# Side-chain recognition between a minibinder and a crotonase family protein

The target is a crotonase/enoyl-CoA hydratase family protein from Gammaproteobacteria.

Target sequence: MSIITSTEQDNVQIIQWDDGKANAVSAPLLQELNQALDQAERDKRVVLLVGRPGRFSAGFDLQVMGQGGTAMAELVVGGARLALRLMQFPTPVVMVCSGHSLAMGGLLLQVGDYRLGVSGDFKIGLNEVAIGMTMPWFGVEISRGRLQPSHFQRAVVNSEIYTPESALAAGFLDQVCAPEAIMEAAMRVSASLSQLNMAAHHATKLRVREQWAAAVRGGVRKDFGENALPL

Starting minibinder sequence: MRRREREQEDVRRELVDAAADVQDGQNTEHADERAIALYRRGRRVGLDPADIRFLMAVILYFYKLFGLDDIYERLRRGLRQ

Structure prediction before any mutation:
């Protein structure tokens, strides 16, 4: 069964992320999601990335993280590359945080162009420090560039965990909707953004995010060495 | 020596599976007893204490985060003994 299923409606590519579990960022997920993004890029469609019922993502695949070593490094670099790709994606990227979103899931939300969350008893944040991990440099730099200044250190250094509503104030989300309204709202935002000139959108996004993307790339090189990203 | 390393890898894998189950909201019945048994087995077979600490912290964190307070407290007490 596929982790990613993709459908198209007008100029929007709806990418459903559902692995039936925690929506871990895994090697198969990265392969399938990047393939869907390749299609959206070729077709110049708005990306609408939708989590599964109750979860956007719990973060990196714990099976691989538990192995450590090269497997872990390759997975984490792959996740960072995905974040950079989304941050600089040629068309608008809309995200539906359909529930819990933690660790790498919380970082991925920050690189979207418009992020909607479903209301409910869900947890959003960066729990790395809370579970004894040092936040990698690229995660520090993603968060420095997107979270509200008053929340950056609370979220990253203190592992403060947010509800969907408080996640708005922190900068993880742009809008919160009731469960029955979220997909209509997401499609409305996606349709509105699809009317933009895609070349102007992309060129403007690259200018706005130039220093941010550079800082995130520098973070990956601090984490994994100068050869971790092609120039 | 390679047999001991395989036992350590087996315990690590089972601890990772236990942590993933908590994240998924699965297999919560008697989860504290299973986690305590895995903790004790990990120490007995010489699994790296840092790995044990990390994986147990993940398990405890998600129990608390998801409001499974009875399981959380039983696990905490069991680890002290």

Every structure and effect described here rests on a computed prediction of the interface, not on measurement.

## Helix 1 and the target surface around K21, R55 and Q63

The first candidate, D24A, is predicted to strengthen binding greatly and becomes the parent, the design on which further edits are made. In binder helix 1, aspartate lies against target K21 and hydrogen-bonds to the backbone of target A22. Alanine touches both and makes a backbone hydrogen bond to target R55, while binder Q26 gains one to the backbone of target G20. The smaller side chain probably lets this end of the helix settle more closely.

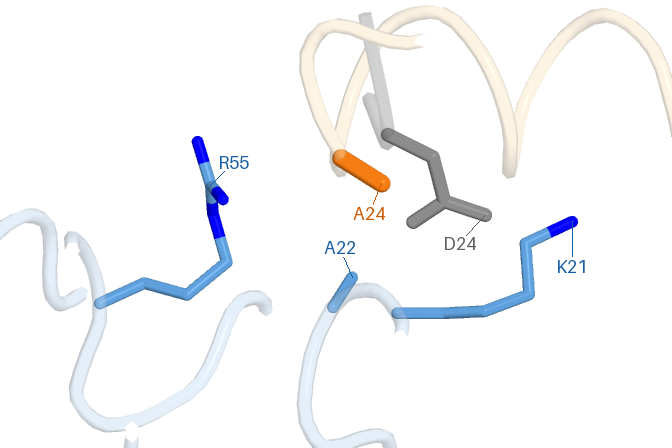
D24A, with the old side chain in gray, the new one in orange, and target K21, A22 and R55 in blue. Throughout, dashed lines are the polar contacts of just the one model drawn; the description keeps to bonds found in a majority of the models.

Next door, Q23D gives a far poorer predicted binder. Aspartate adds a salt bridge to target R55 but gives up glutamine's packing against target A58 and L62, and binder A24 loses its contacts. An ion pair apparently cannot repay the loss of fit around it.

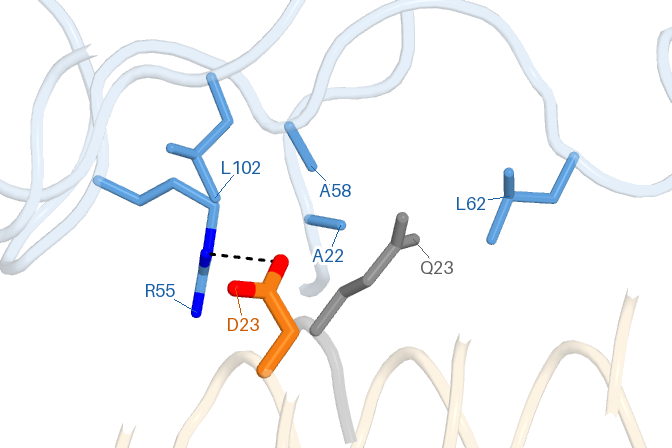
Q23D beside target A22, R55, A58, L62 and L102.

V16A, earlier in helix 1, is predicted to strengthen binding and joins D24A in the parent. Alanine meets target L62 and Q63 just as valine does, but binder D17 and the backbone of binder R13 now hydrogen-bond to Q63. Less bulk may allow a closer approach, and alanine also suits a helix better than branched valine.

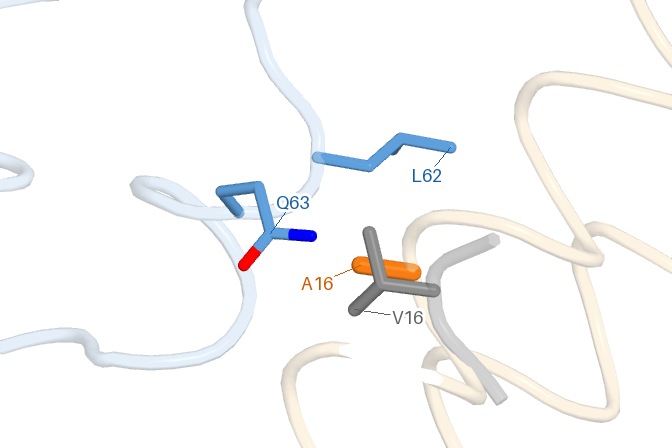
V16A beside target L62 and Q63.

With A24G, predicted binding weakens sharply. Glycine keeps the backbone hydrogen bond to target R55 but has no methyl group to rest against target K21 and A22. That lost packing, perhaps with added flexibility, is the likely cost.

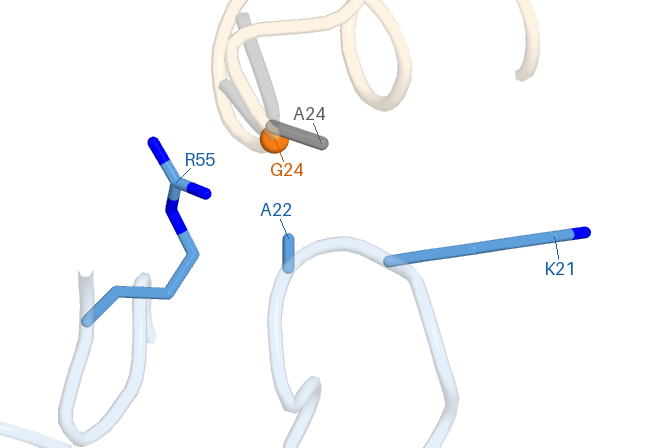
A24G with target K21, A22 and R55.

A candidate combining A16L and A24L is a much poorer predicted binder. Both leucines retain the packing partners of the alanines, yet the hydrogen bonds from binder position 24 to target R55 and from binder Q26 to target G20 disappear. Binder F54 also leaves target L62 and M65. Extra bulk may prop the surfaces apart, though neither edit can be blamed individually.

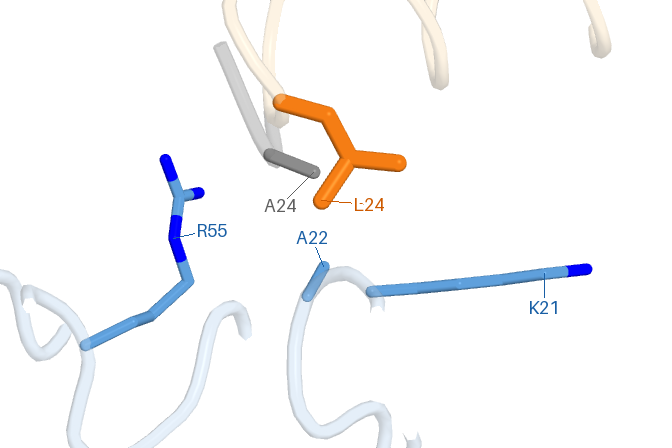
A24L, one of the paired edits, with target K21, A22 and R55.

## The aromatic face of helix 3 and the N-terminal loop

Y61F leaves predicted binding about the same, so the parent keeps tyrosine. Either ring in helix 3 lies against target N127, A130 and I131. Phenylalanine also reaches target I161, and binder A57 meets target I131, without evident benefit. The hydroxyl appears dispensable.

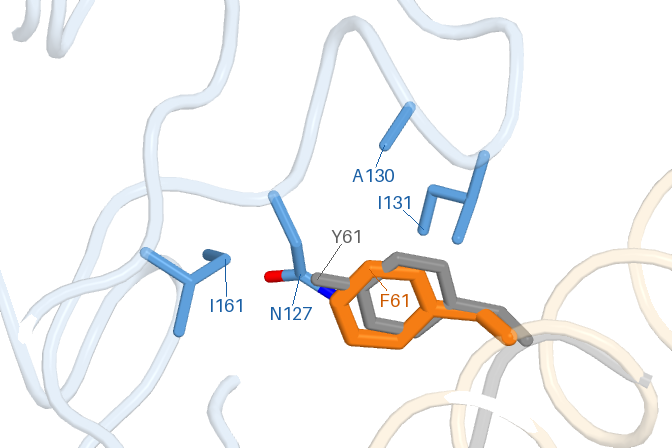
Y61F among target N127, A130, I131 and I161.

The R2T candidate is neither a better nor a poorer predicted binder and is set aside. This position in the binder's N-terminal loop makes no lasting target contact with either side chain, which fits its indifference to the lost charge.

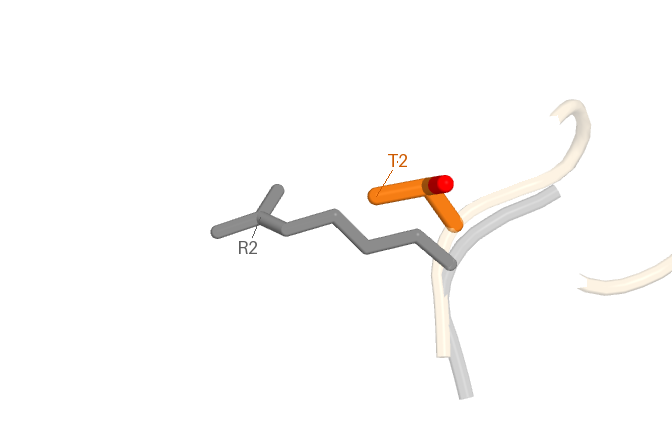
R2T, with no target residue near enough to be drawn.

Back in helix 3, F62L is predicted to weaken binding. Phenylalanine reaches target L102, whereas leucine finds no stable partner. Although binder F66 picks up target K123, binder R13 and D17 lose their hydrogen bonds to target Q63. Hydrophobic character seems insufficient here without the ring's reach.

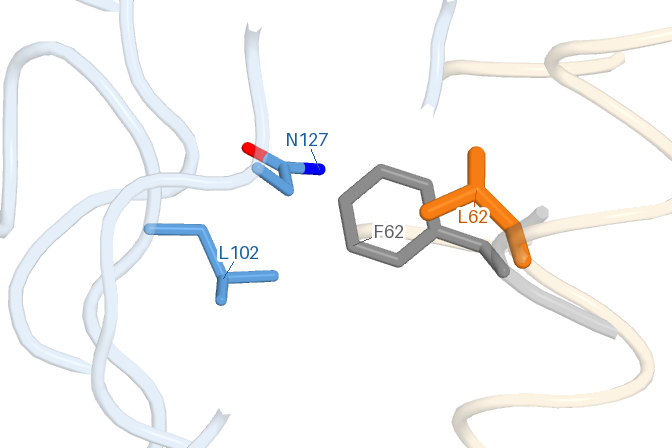
F62L near target L102 and N127.

## Both helices around target L62

A20G makes little difference to predicted binding and is not retained. This helix 1 alanine only grazes target A22 and L62, and glycine brushes those and target K21, while binder F54 gains contact with target G66. Unlike the methyl group at binder position 24, this one seems to have little packing to lose.

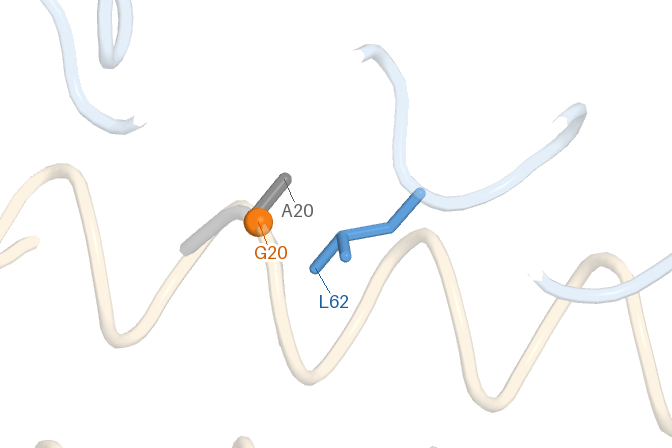
A20G near target L62.

R12Y also yields a predicted binder on a par with the parent, which stays unchanged. Arginine merely skims target G66 and Q67. Tyrosine hydrogen-bonds to the target backbone at L62 and G66 and leans on Q63 and G66. The contacts do not explain why this closer engagement brings no gain.

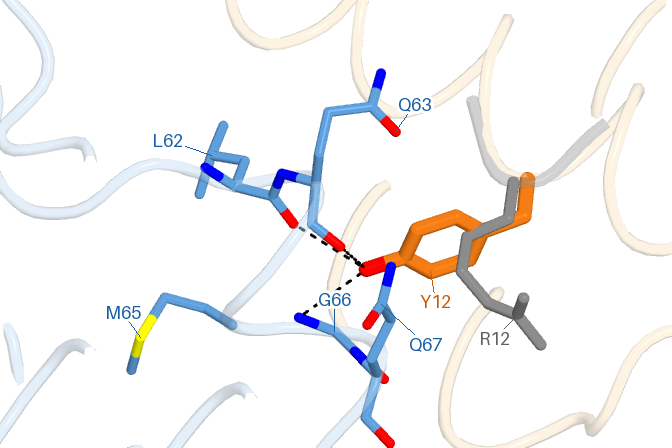
R12Y with target L62, Q63, M65, G66 and Q67.

The helix 3 edit L55I is predicted to weaken binding. Both isomers make only glancing contact with target L62, so the differences lie elsewhere. Binder F54 loses L62, and binder R13 and D17 lose their bonds to target Q63, although the D17 backbone gains one to target K21. Isoleucine branches close to the backbone and may shift how the helices sit together.

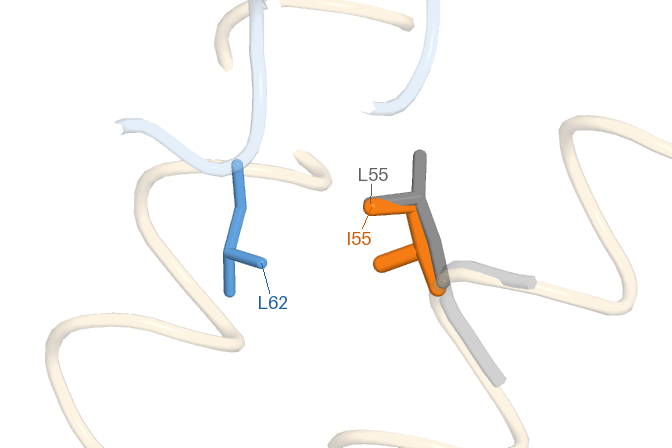
L55I near target L62.

## Contacts around target K123 and R55

L65M produces a poorer predicted binder. Leucine in helix 3 sits against target K123 and I161, while methionine keeps K123 but trades I161 for target L102. The compact, branched side chain may fill this site better than a flexible one.

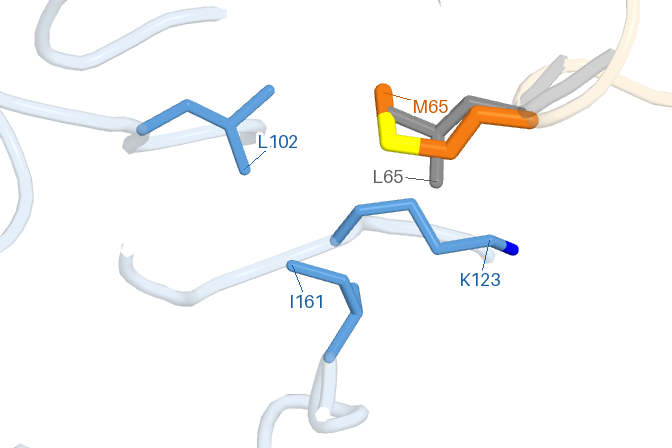
L65M among target L102, K123 and I161.

In the loop after helix 1, G25W is predicted to weaken binding severely. Neither residue does more than brush target R55, but binder Q23 loses its backbone hydrogen bond to that arginine. Glycine may permit a turn that bulky tryptophan cannot accommodate.

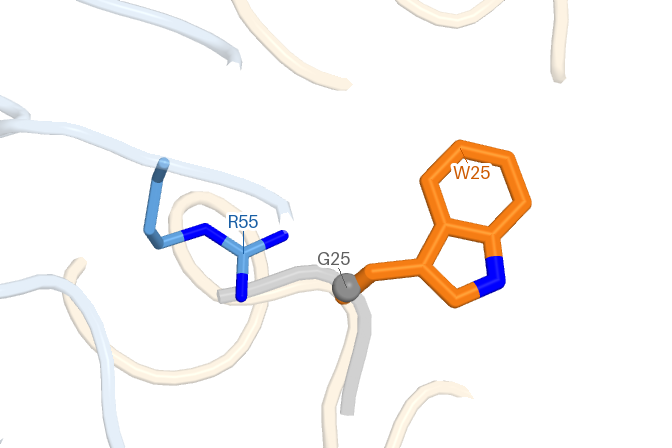
G25W beside target R55.

The L65P candidate is a far poorer predicted binder. Leucine touches target K123 and I161, but the proline variant cannot be placed reliably, so its contacts are unknown. Proline lacks the amide hydrogen used in helical hydrogen bonding and plausibly distorts helix 3.

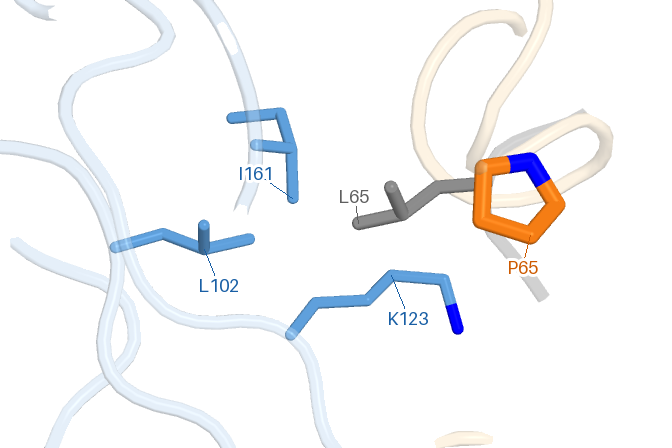
L65P with target L102, K123 and I161.

Predicted binding holds roughly steady with Q23M, and the parent keeps glutamine. Methionine preserves the backbone bond to target R55 and the contact with target A58, exchanging target L62 for A22, H100 and L102. Binder D17 gains a salt bridge to target K21, but it and binder R13 lose their bonds to target Q63. These changes may cancel out. Set against aspartate, the result suggests that this position prefers a longer, uncharged side chain.

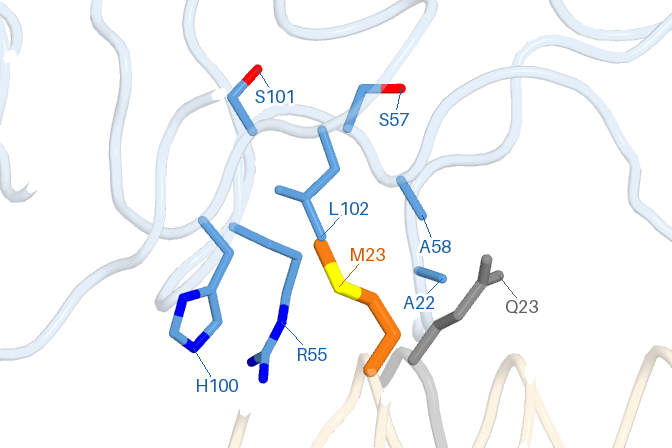
Q23M amid target residues including A22, R55, A58, H100 and L102.

## Helix 3 between target G66 and I161

Together, D51T and Y61F are predicted to strengthen binding, and both are kept. Where aspartate scarcely reaches target G66, threonine rests against it and hydrogen-bonds to its backbone, and binder R12 gains hydrogen bonds to target Q63. Binder F61 again adds target I161, and binder A57 again meets target I131. Since Y61F alone changes little, the gain probably depends on D51T, though the two edits may cooperate.

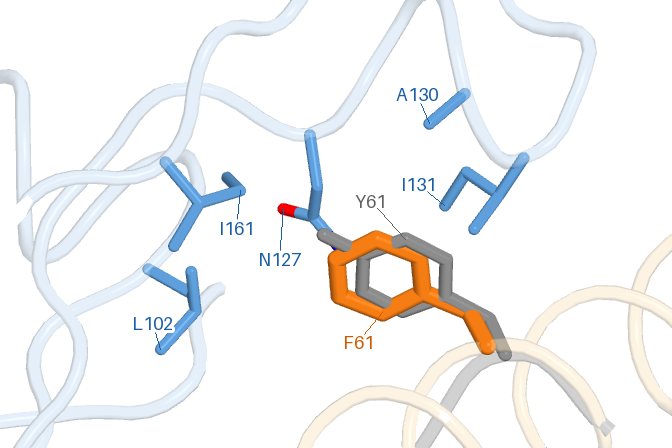
Y61F, one of the paired edits, with target L102, N127, A130, I131 and I161.

## The interface as a whole

The best design carries V16A, D24A, D51T and Y61F. It is a far better predicted binder than the starting sequence, and its interface is modelled with confidence.

Final sequence: MRRREREQEDVRRELADAAADVQAGQNTEHADERAIALYRRGRRVGLDPATIRFLMAVILFFYKLFGLDDIYERLRRGLRQ

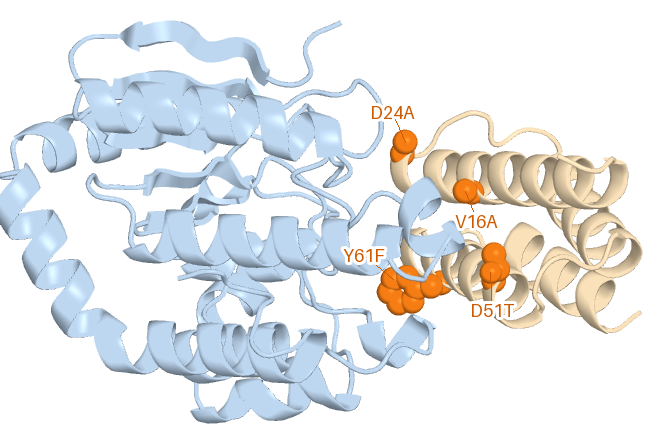
The final complex, with the target pale blue, the binder pale orange, and side chains that differ from the start as orange spheres.

Along binder helix 1, the predictions favor small side chains where the surfaces meet: A16 against target L62 and Q63, and A24 against target K21 and A22. Polar contacts surround them. Binder R12, R13 and D17 hydrogen-bond to target Q63, binder D21 pairs with target K21, and the binder backbone at positions 23 and 24 holds target R55. Position 23 accepts glutamine or methionine.

Along binder helix 3, they favor a hydrophobic face. F54 and V58 cover target L62, an aromatic ring at position 61 meets target N127, A130 and I131, and F62, L65 and F66 span target H100, L102, K123 and I161. At the other end of this face, threonine at position 51 appears to suit the backbone of target G66.

The predictions argue against aspartate at binder position 23 or 24, glycine at 24, paired leucines at 16 and 24, tryptophan at 25, and proline at 65. Even the conservative L55I, F62L and L65M are predicted to weaken binding. A new contact is therefore best judged together with what happens to the packing and hydrogen bonds across the rest of the interface.